# Redesigning a nanobody against a Nitrososphaera protein

The target was the Nitrososphaera output domain-containing protein: MFQTNISVLVDAMLQNVRATLGREAYDVVMSKIIGDYFGESMDIREAIMCRPELFETAFLELLGQMGIILLSKSLAETCPESIGMQYSKRGDFARYITALYST

The starting nanobody, numbered sequentially along its chain, was: QVQLQESGGGLVQPGGSLRLSCAASGSISSSDLVGWYRQAPGKQREPVAISFSGGATEYAEPVKGRFTISRDNAQNKVYLQMNSLKPEDTAVYYCWLFNVRTAENSWGQGTQVTVSS

Computed backbone of the complex, before any changes:
Amino acid sequence: MFQTNISVLVDAMLQNVRATLGREAYDVVMSKIIGDYFGESMDIREAIMCRPELFETAFLELLGQMGIILLSKSLAETCPESIGMQYSKRGDFARYITALYST
Amino acid sequence: QVQLQESGGGLVQPGGSLRLSCAASGSISSSDLVGWYRQAPGKQREPVAISFSGGATEYAEPVKGRFTISRDNAQNKVYLQMNSLKPEDTAVYYCWLFNVRTAENSWGQGTQVTVSS
């Protein structure tokens, strides 16, 4: 049985987000998310893996639905099985991340 | 706090083109994110196009290949070129800016686009 390493997938997704968003904007967005929603010193990977719903909420509050498009694009580029780019509604990112734990 | 004002909307026939402009009251940094949303009658406001600070662009699926976002940071302007317009593109179009230094969003007041025979 093959086991997916969700931490490796999240790292790759974050690399894509940084490349797309740009280094300066990436640093500001992620620092604000961690500081405002999770608490200082939390690893952004752990925030996504452990509380994807809260991370998605923070991203939506900072960047709106265009931020969800960014997250969806980056996930699709990292894991082709997750299908193309979709920005249909709040919760779609969190459901995908949670489903990775179930497989 | 940056103020945004859209222009260039109007009535156009299906298959036609329009170019929307968005003027910012202050400087648009190359690090800032800019974009366009739209709201059709009876629907929620939806994203259309975004230009990231890294140079990448993204578009909503219904407009891919037809719309192009661009920006002129020297002139503090953002543009949306809309080609091959369809009746379902009828909406109020809003300019959007995310200021990286303040982590704040700014919205324009909107410009009407009507695509009708």

All structures and binding outcomes here were computed rather than measured, and could be mistaken.

## Trial 1

With tryptophan in place of Ile50, tyrosine in place of Glu58 and leucine in place of Phe98, the nanobody was predicted to perform worse than the starting design. The original residues had touched target Met66, Ile69 and Leu63, respectively, among others. The variant had no reliable binding position, so crowding by the larger rings was only a possible cause.

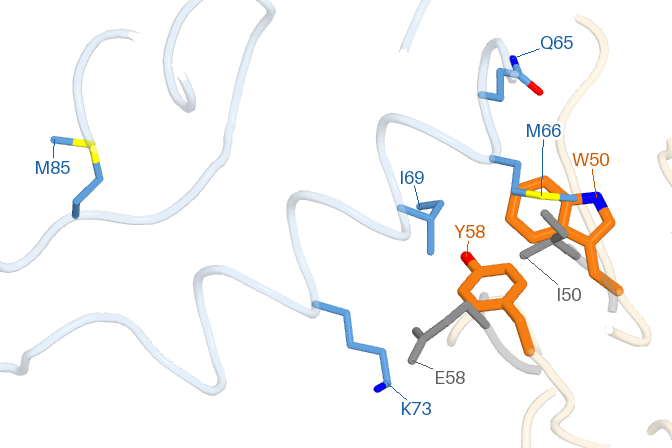
Tryptophan in place of Ile50 and tyrosine in place of Glu58 near target Met66, Ile69 and Lys73, with old side chains gray, new ones orange and target residues blue. Here and below, any dashes link polar atoms that lie close in one sampled model; the description keeps to bonds found in a majority of the models.

## Trial 2

What phenylalanine in place of Gly35, valine in place of Glu58 and tryptophan in place of Phe98 did to predicted binding was reduce it. Gly35 had grazed target Met66, perhaps leaving little room for a ring, but the new contacts were uncertain.

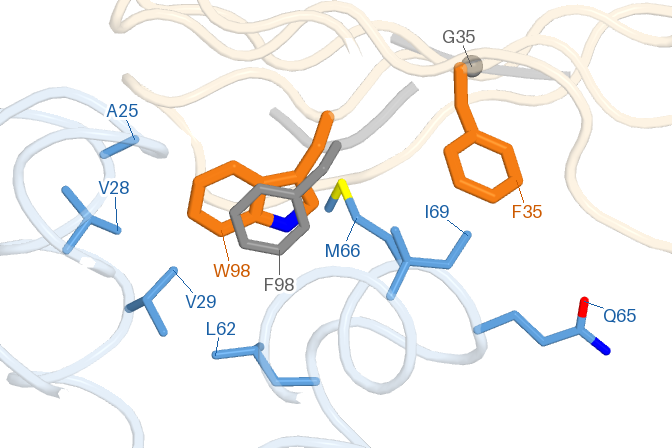
Tryptophan in place of Phe98 and phenylalanine in place of Gly35, near target Val29, Leu62 and Met66.

## Trial 3

Phenylalanine in place of Tyr59, threonine in place of Phe98 and alanine in place of Val100 pushed modelled binding downward. In the binder's CDR3 loop, Phe98 had covered target Val29, Leu62 and Leu63, and Val100 had covered target Glu24, Ala25 and Val28. Smaller side chains would probably bury less of this largely hydrophobic surface, though no dependable pose emerged.

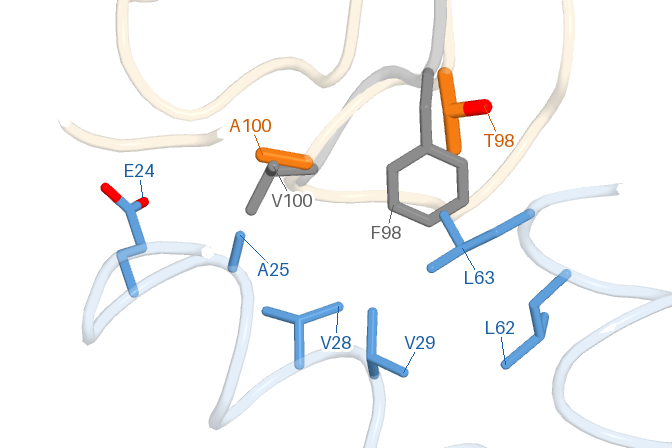
Threonine in place of Phe98 and alanine in place of Val100, overlaid on the earlier pose near target Val28, Val29 and Leu63.

## Trial 4

Modelling tyrosine in place of Ser53 and valine in place of Glu58 suggested poorer binding. Ser53 had hydrogen-bonded to the backbone of target Leu21, while Glu58 lay against target Ile69 and Lys73. The variant could not be placed confidently, and the starting design remained the current lead.

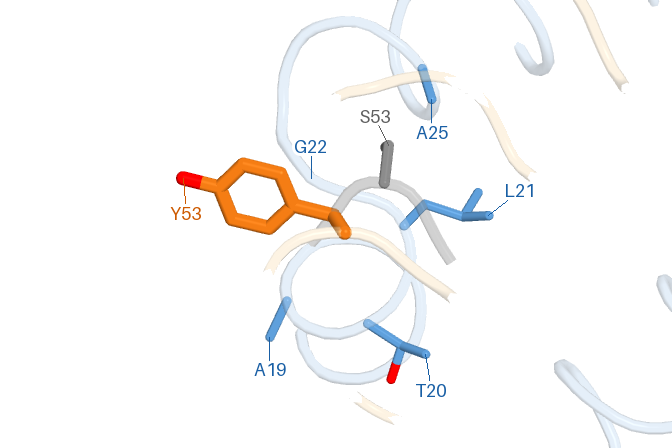
Tyrosine in place of Ser53, near target Thr20, Leu21 and Gly22.

## Trial 5

Valine in place of Ile50, aspartate in place of Ser53 and asparagine in place of Tyr59 were predicted to make a tighter binder. Val50 still rested on target Met66, Asp53 gave up the hydrogen bonds to target Leu21, and position 59 made no steady contact before or after. These contacts did not explain the gain. All three changes were carried forward.

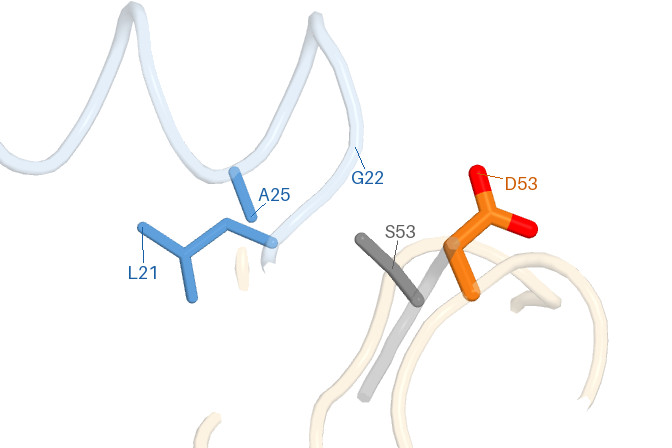
Aspartate in place of Ser53, near target Leu21, Gly22 and Ala25.

## Trial 6

With valine in place of Phe52 and glycine in place of Phe98, the binder was predicted to perform far worse than the current lead. Phe52 had leaned on target Thr20 and Leu70, and Phe98 on the patch around target Leu63. No reliable pose remained, plausibly because removing both rings sacrificed much hydrophobic contact.

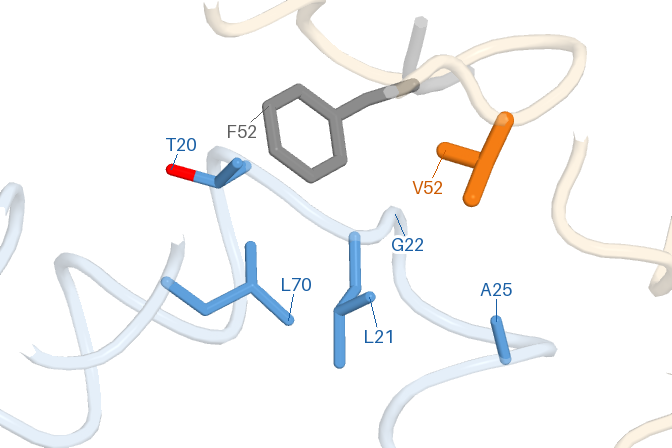
Valine in place of Phe52, near target Thr20, Leu21 and Leu70.

## Trial 7

The effect of phenylalanine in place of Trp96 and glutamate in place of Val100 was to reduce computed binding sharply. Trp96 had met target Met66, and Val100 had sat against target Glu24. A new negative charge there might have been repelled, although the variant's placement was unresolved.

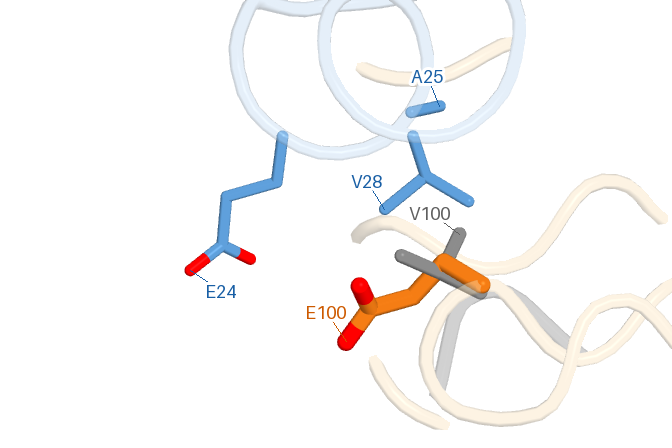
Glutamate in place of Val100, overlaid on the earlier pose near target Glu24, Ala25 and Val28.

## Trial 8

Glycine in place of Leu33 and aspartate in place of Glu58 pushed predicted binding upward. Position 33 lost its contact with target Leu21, but the shorter Asp58 kept its packing and added a salt bridge to target Lys73. Binder Val50 now reached target Ile69 and Leu70, and binder Phe52 exchanged target Thr20 for Ala25. The charge pair, the repacking or both may have helped. This variant became the current lead.

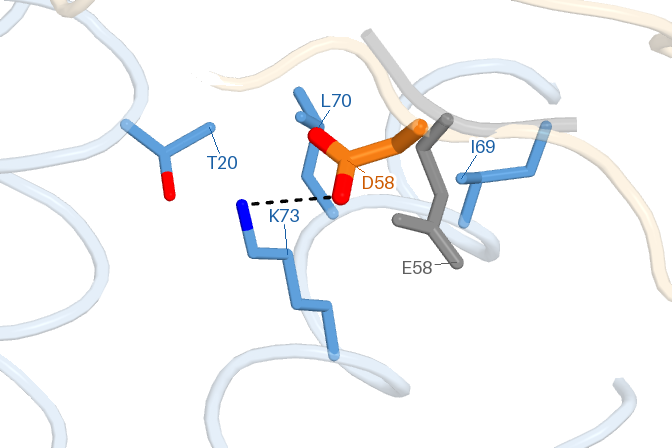
Aspartate in place of Glu58, near target Ile69 and Lys73.

## Trial 9

Modelling isoleucine in place of Phe52, tryptophan in place of Ala103 and arginine in place of Asn105 suggested much poorer binding. Phe52 had covered target Leu21, Ala25 and Leu70, Ala103 had touched target Lys32, and Asn105 had hydrogen-bonded to the backbone of target Leu62. The new arrangement was uncertain, and no single change could be blamed.

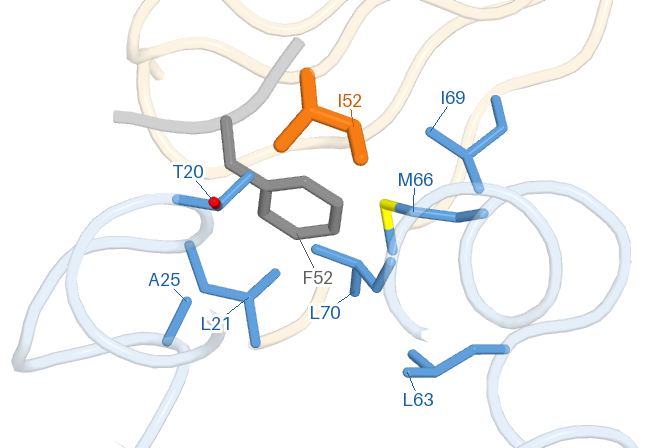
Isoleucine in place of Phe52, near target Leu21, Ala25 and Leu70.

## Trial 10

Tyrosine in place of both Ser31 and Phe52 was expected to make a far looser binder. Ser31 had hydrogen-bonded to target Glu24, a geometry that a bulky ring might not reproduce. At position 52, the added hydroxyl may have been costly to bury among target leucines. No trustworthy pose was available to check either idea.

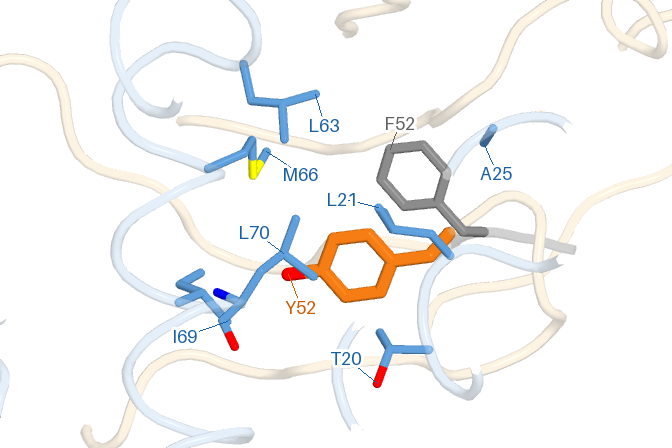
Tyrosine in place of Phe52, overlaid on the earlier pose near target Leu21 and Leu70.

## Trial 11

With aspartate in place of both Ser31 and Gly54, the binder performed far worse in the prediction. Its position was ill defined, but Asp31 would have brought a negative charge toward target Glu24, serine's former partner. Gly54 had shared a backbone hydrogen bond with target Thr20, which may have depended on glycine's flexibility.

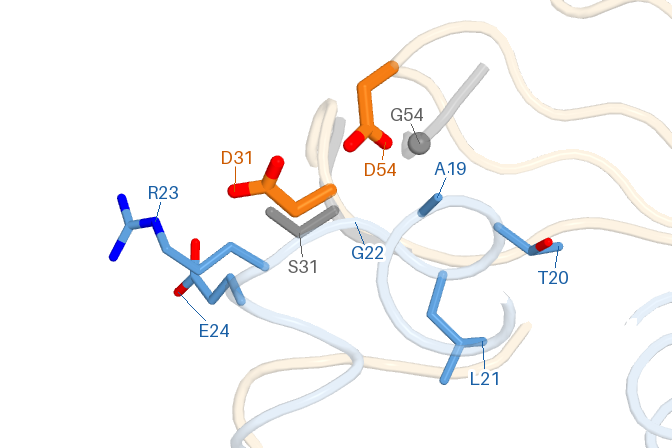
Aspartate in place of Ser31 and Gly54, near target Thr20 and Glu24.

## Trial 12

What leucine in place of Phe52 and proline in place of Ala56 did to modelled binding was cut it severely. Leucine lacks the flat face that had met target Leu21, Ala25 and Leu70. Ala56 had only brushed target Thr20 and Lys73, though proline could have distorted the binder's CDR2 loop. The new contacts could not be established.

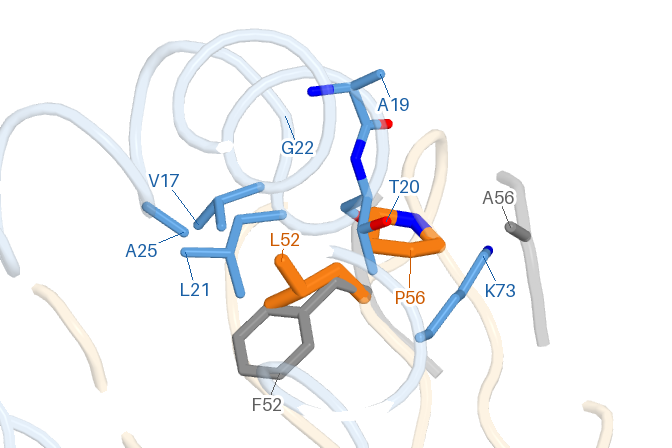
Leucine in place of Phe52 and proline in place of Ala56, overlaid on the earlier pose near target Thr20, Leu21 and Lys73.

## Trial 13

Tyrosine in place of Asp58 and leucine in place of Phe98 pushed predicted binding steeply downward. The first removed the charge paired with target Lys73, and the second removed the ring against target Val29 and Leu63. Either loss might explain why no convincing complex emerged.

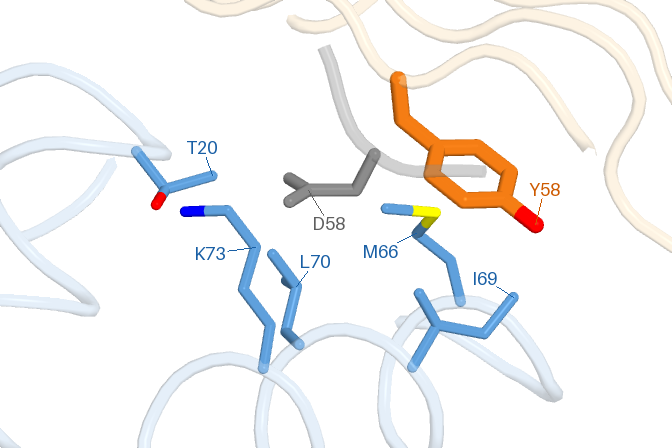
Tyrosine in place of Asp58, near target Ile69 and Lys73.

## Trial 14

Modelling leucine in place of Ser31 and proline in place of Asn105 suggested much weaker binding. Neither new side chain can form hydrogen bonds, so the links to target Glu24 and Leu62 were probably lost, although the pose was too uncertain to tell.

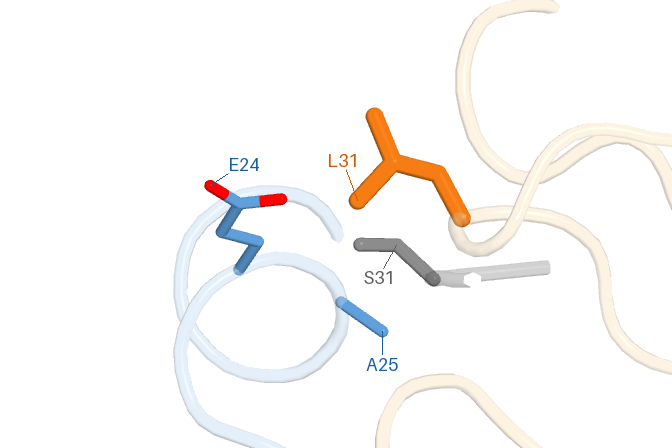
Leucine in place of Ser31, near target Glu24 and Ala25.

## Trial 15

Leucine in place of Gly33 and serine in place of Asp53, both reversions to the start, were predicted to make a far looser binder. The nanobody shifted: Leu33 met target Leu63, and Ser53 had no steady contact where aspartate had grazed target Leu21. Binder Val50, Phe52 and Asp58 lost their packing against target Leu70, Ala25 and Lys73, respectively. Gly33, Asp53 or both may therefore have helped by letting their neighbours sit well.

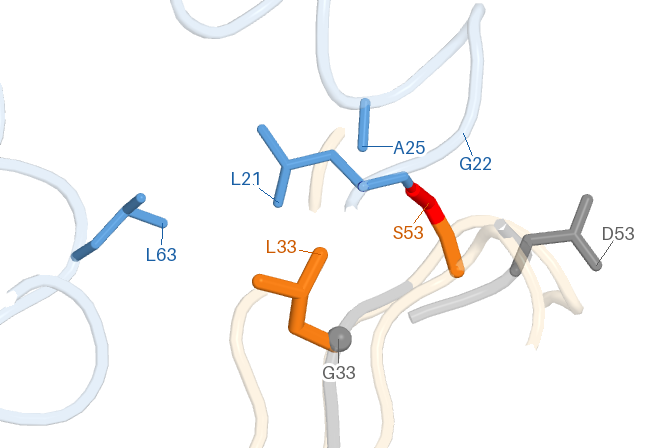
Serine in place of Asp53 and leucine in place of Gly33, near target Leu21 and Leu63.

## Trial 16

With asparagine in place of Asp58 and tryptophan in place of Phe98, the binder was predicted to perform better than the current lead. Asn58 replaced the salt bridge to target Lys73 with a hydrogen bond. Trp98 kept target Val29 and Leu63, added Ala25 and Val28, and hydrogen-bonded to the backbone of Leu62. Binder Asp53 and Ala60 gained packing on target Gly22 and Ile69, respectively, while binder Val100 released target Val28.

Tryptophan's broad ring and NH donor appeared to suit this hydrophobic patch. It had also been present in trial 2, so its value probably depended on the surrounding residues. Both changes were kept.

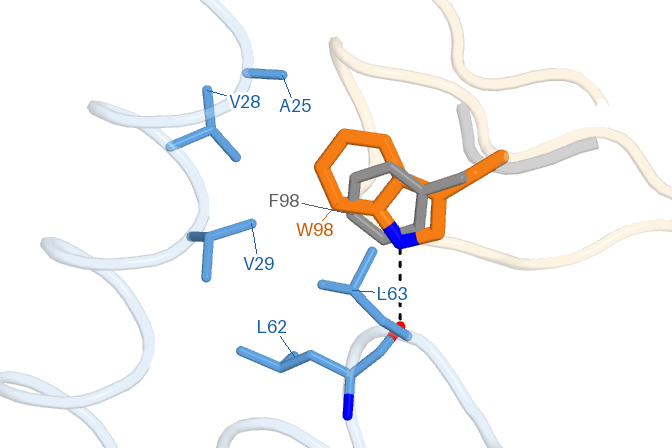
Tryptophan in place of Phe98, near target Ala25, Val28, Val29, Leu62 and Leu63.

## Trial 17

The effect of leucine in place of Phe52 and arginine in place of Asn58 was to reduce computed binding greatly. The ring against target Leu21 and Ala25 was gone, and a positive side chain replaced the hydrogen-bond partner of target Lys73. Repulsion was plausible, but no reliable pose showed it.

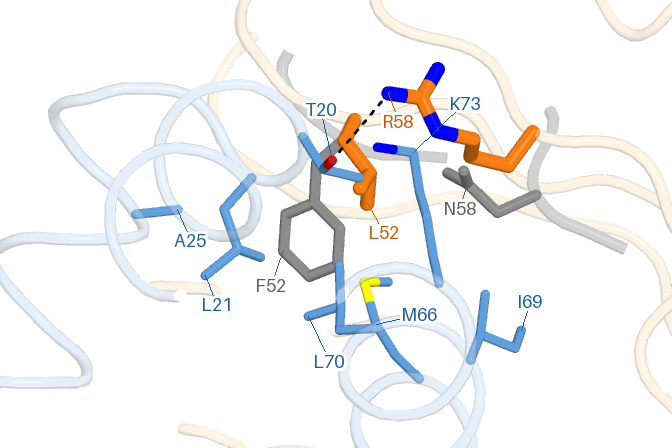
Leucine in place of Phe52 and arginine in place of Asn58, near target Leu21, Ala25 and Lys73.

## Trial 18

Isoleucine in place of Val50, arginine in place of Phe52 and tyrosine in place of Asn59 pushed modelled binding far downward. Val50 had nestled against target Met66, Ile69 and Leu70, while Asn59 only skimmed Ile69. The new contacts were unresolved, but a charge at position 52 probably fitted poorly beside target Leu21.

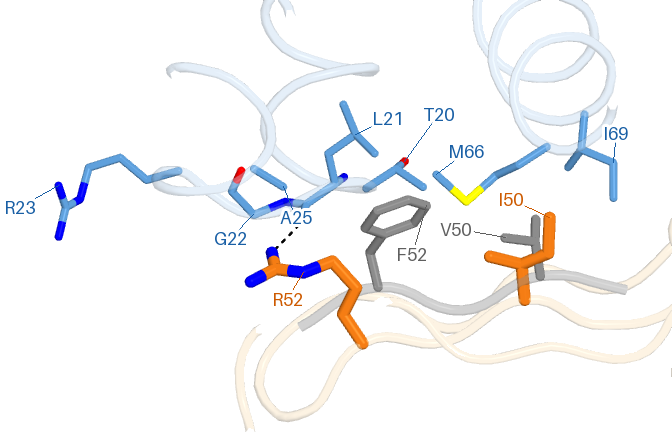
Arginine in place of Phe52 and isoleucine in place of Val50, near target Leu21, Met66 and Ile69.

## Trial 19

Modelling tyrosine in place of Ser31, valine in place of Phe52 and glycine in place of Asp53 suggested far poorer binding. These residues had engaged target Glu24, Leu21 and Gly22, respectively. Disturbing all three may have loosened the hold on that stretch, though the variant's position remained unclear.

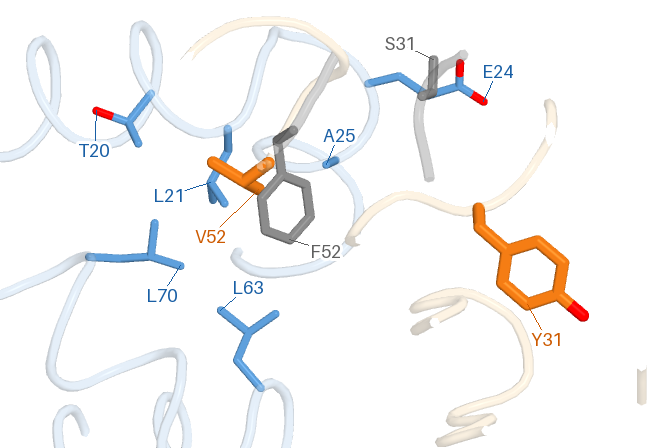
Valine in place of Phe52 and tyrosine in place of Ser31, overlaid on the earlier pose near target Leu21, Glu24 and Ala25.

## The final design

The best design came from trial 16 and differed from the start by carrying Gly33, Val50, Asp53, Asn58, Asn59 and Trp98. It was predicted to bind far better than the starting nanobody, with moderate confidence in its interface.

Its sequence was: QVQLQESGGGLVQPGGSLRLSCAASGSISSSDGVGWYRQAPGKQREPVAVSFDGGATNNAEPVKGRFTISRDNAQNKVYLQMNSLKPEDTAVYYCWLWNVRTAENSWGQGTQVTVSS

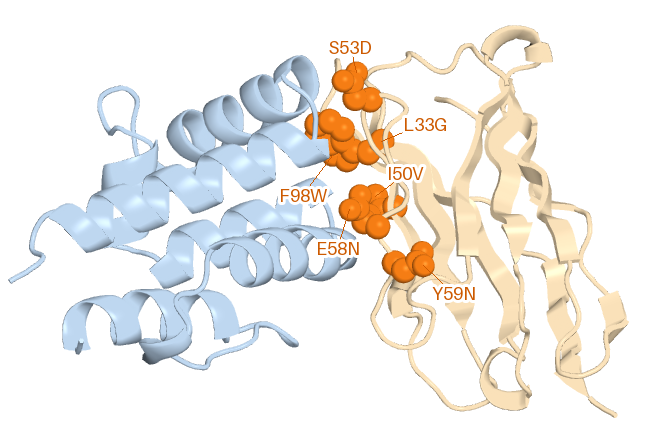
The final complex, with the target pale blue, the binder pale orange and side chains that differ from the start as orange spheres.

## What this target wants from a binder

The predictions favored a hydrophobic centre: tryptophan at binder position 98 against target Ala25, Val28, Val29 and Leu63, phenylalanine at 52 against target Leu21 and Ala25, and compact valine at 50 against target Met66, Ile69 and Leu70. Binder Tyr37, Pro47 and Trp96 also gathered around target Met66.

Around that centre, they favored short polar side chains: serine at 31 for target Glu24, asparagine or aspartate at 58 for target Lys73, and asparagine at 105 for the backbone of target Leu62. Binder Gly33 and Asp53 were favored as a pair despite little direct contact.

The predictions argued against replacing binder Phe52 or Ser31, shrinking position 98, or placing like charges beside target Glu24 or Lys73. Because every trial combined changes, each of these preferences remains an inference.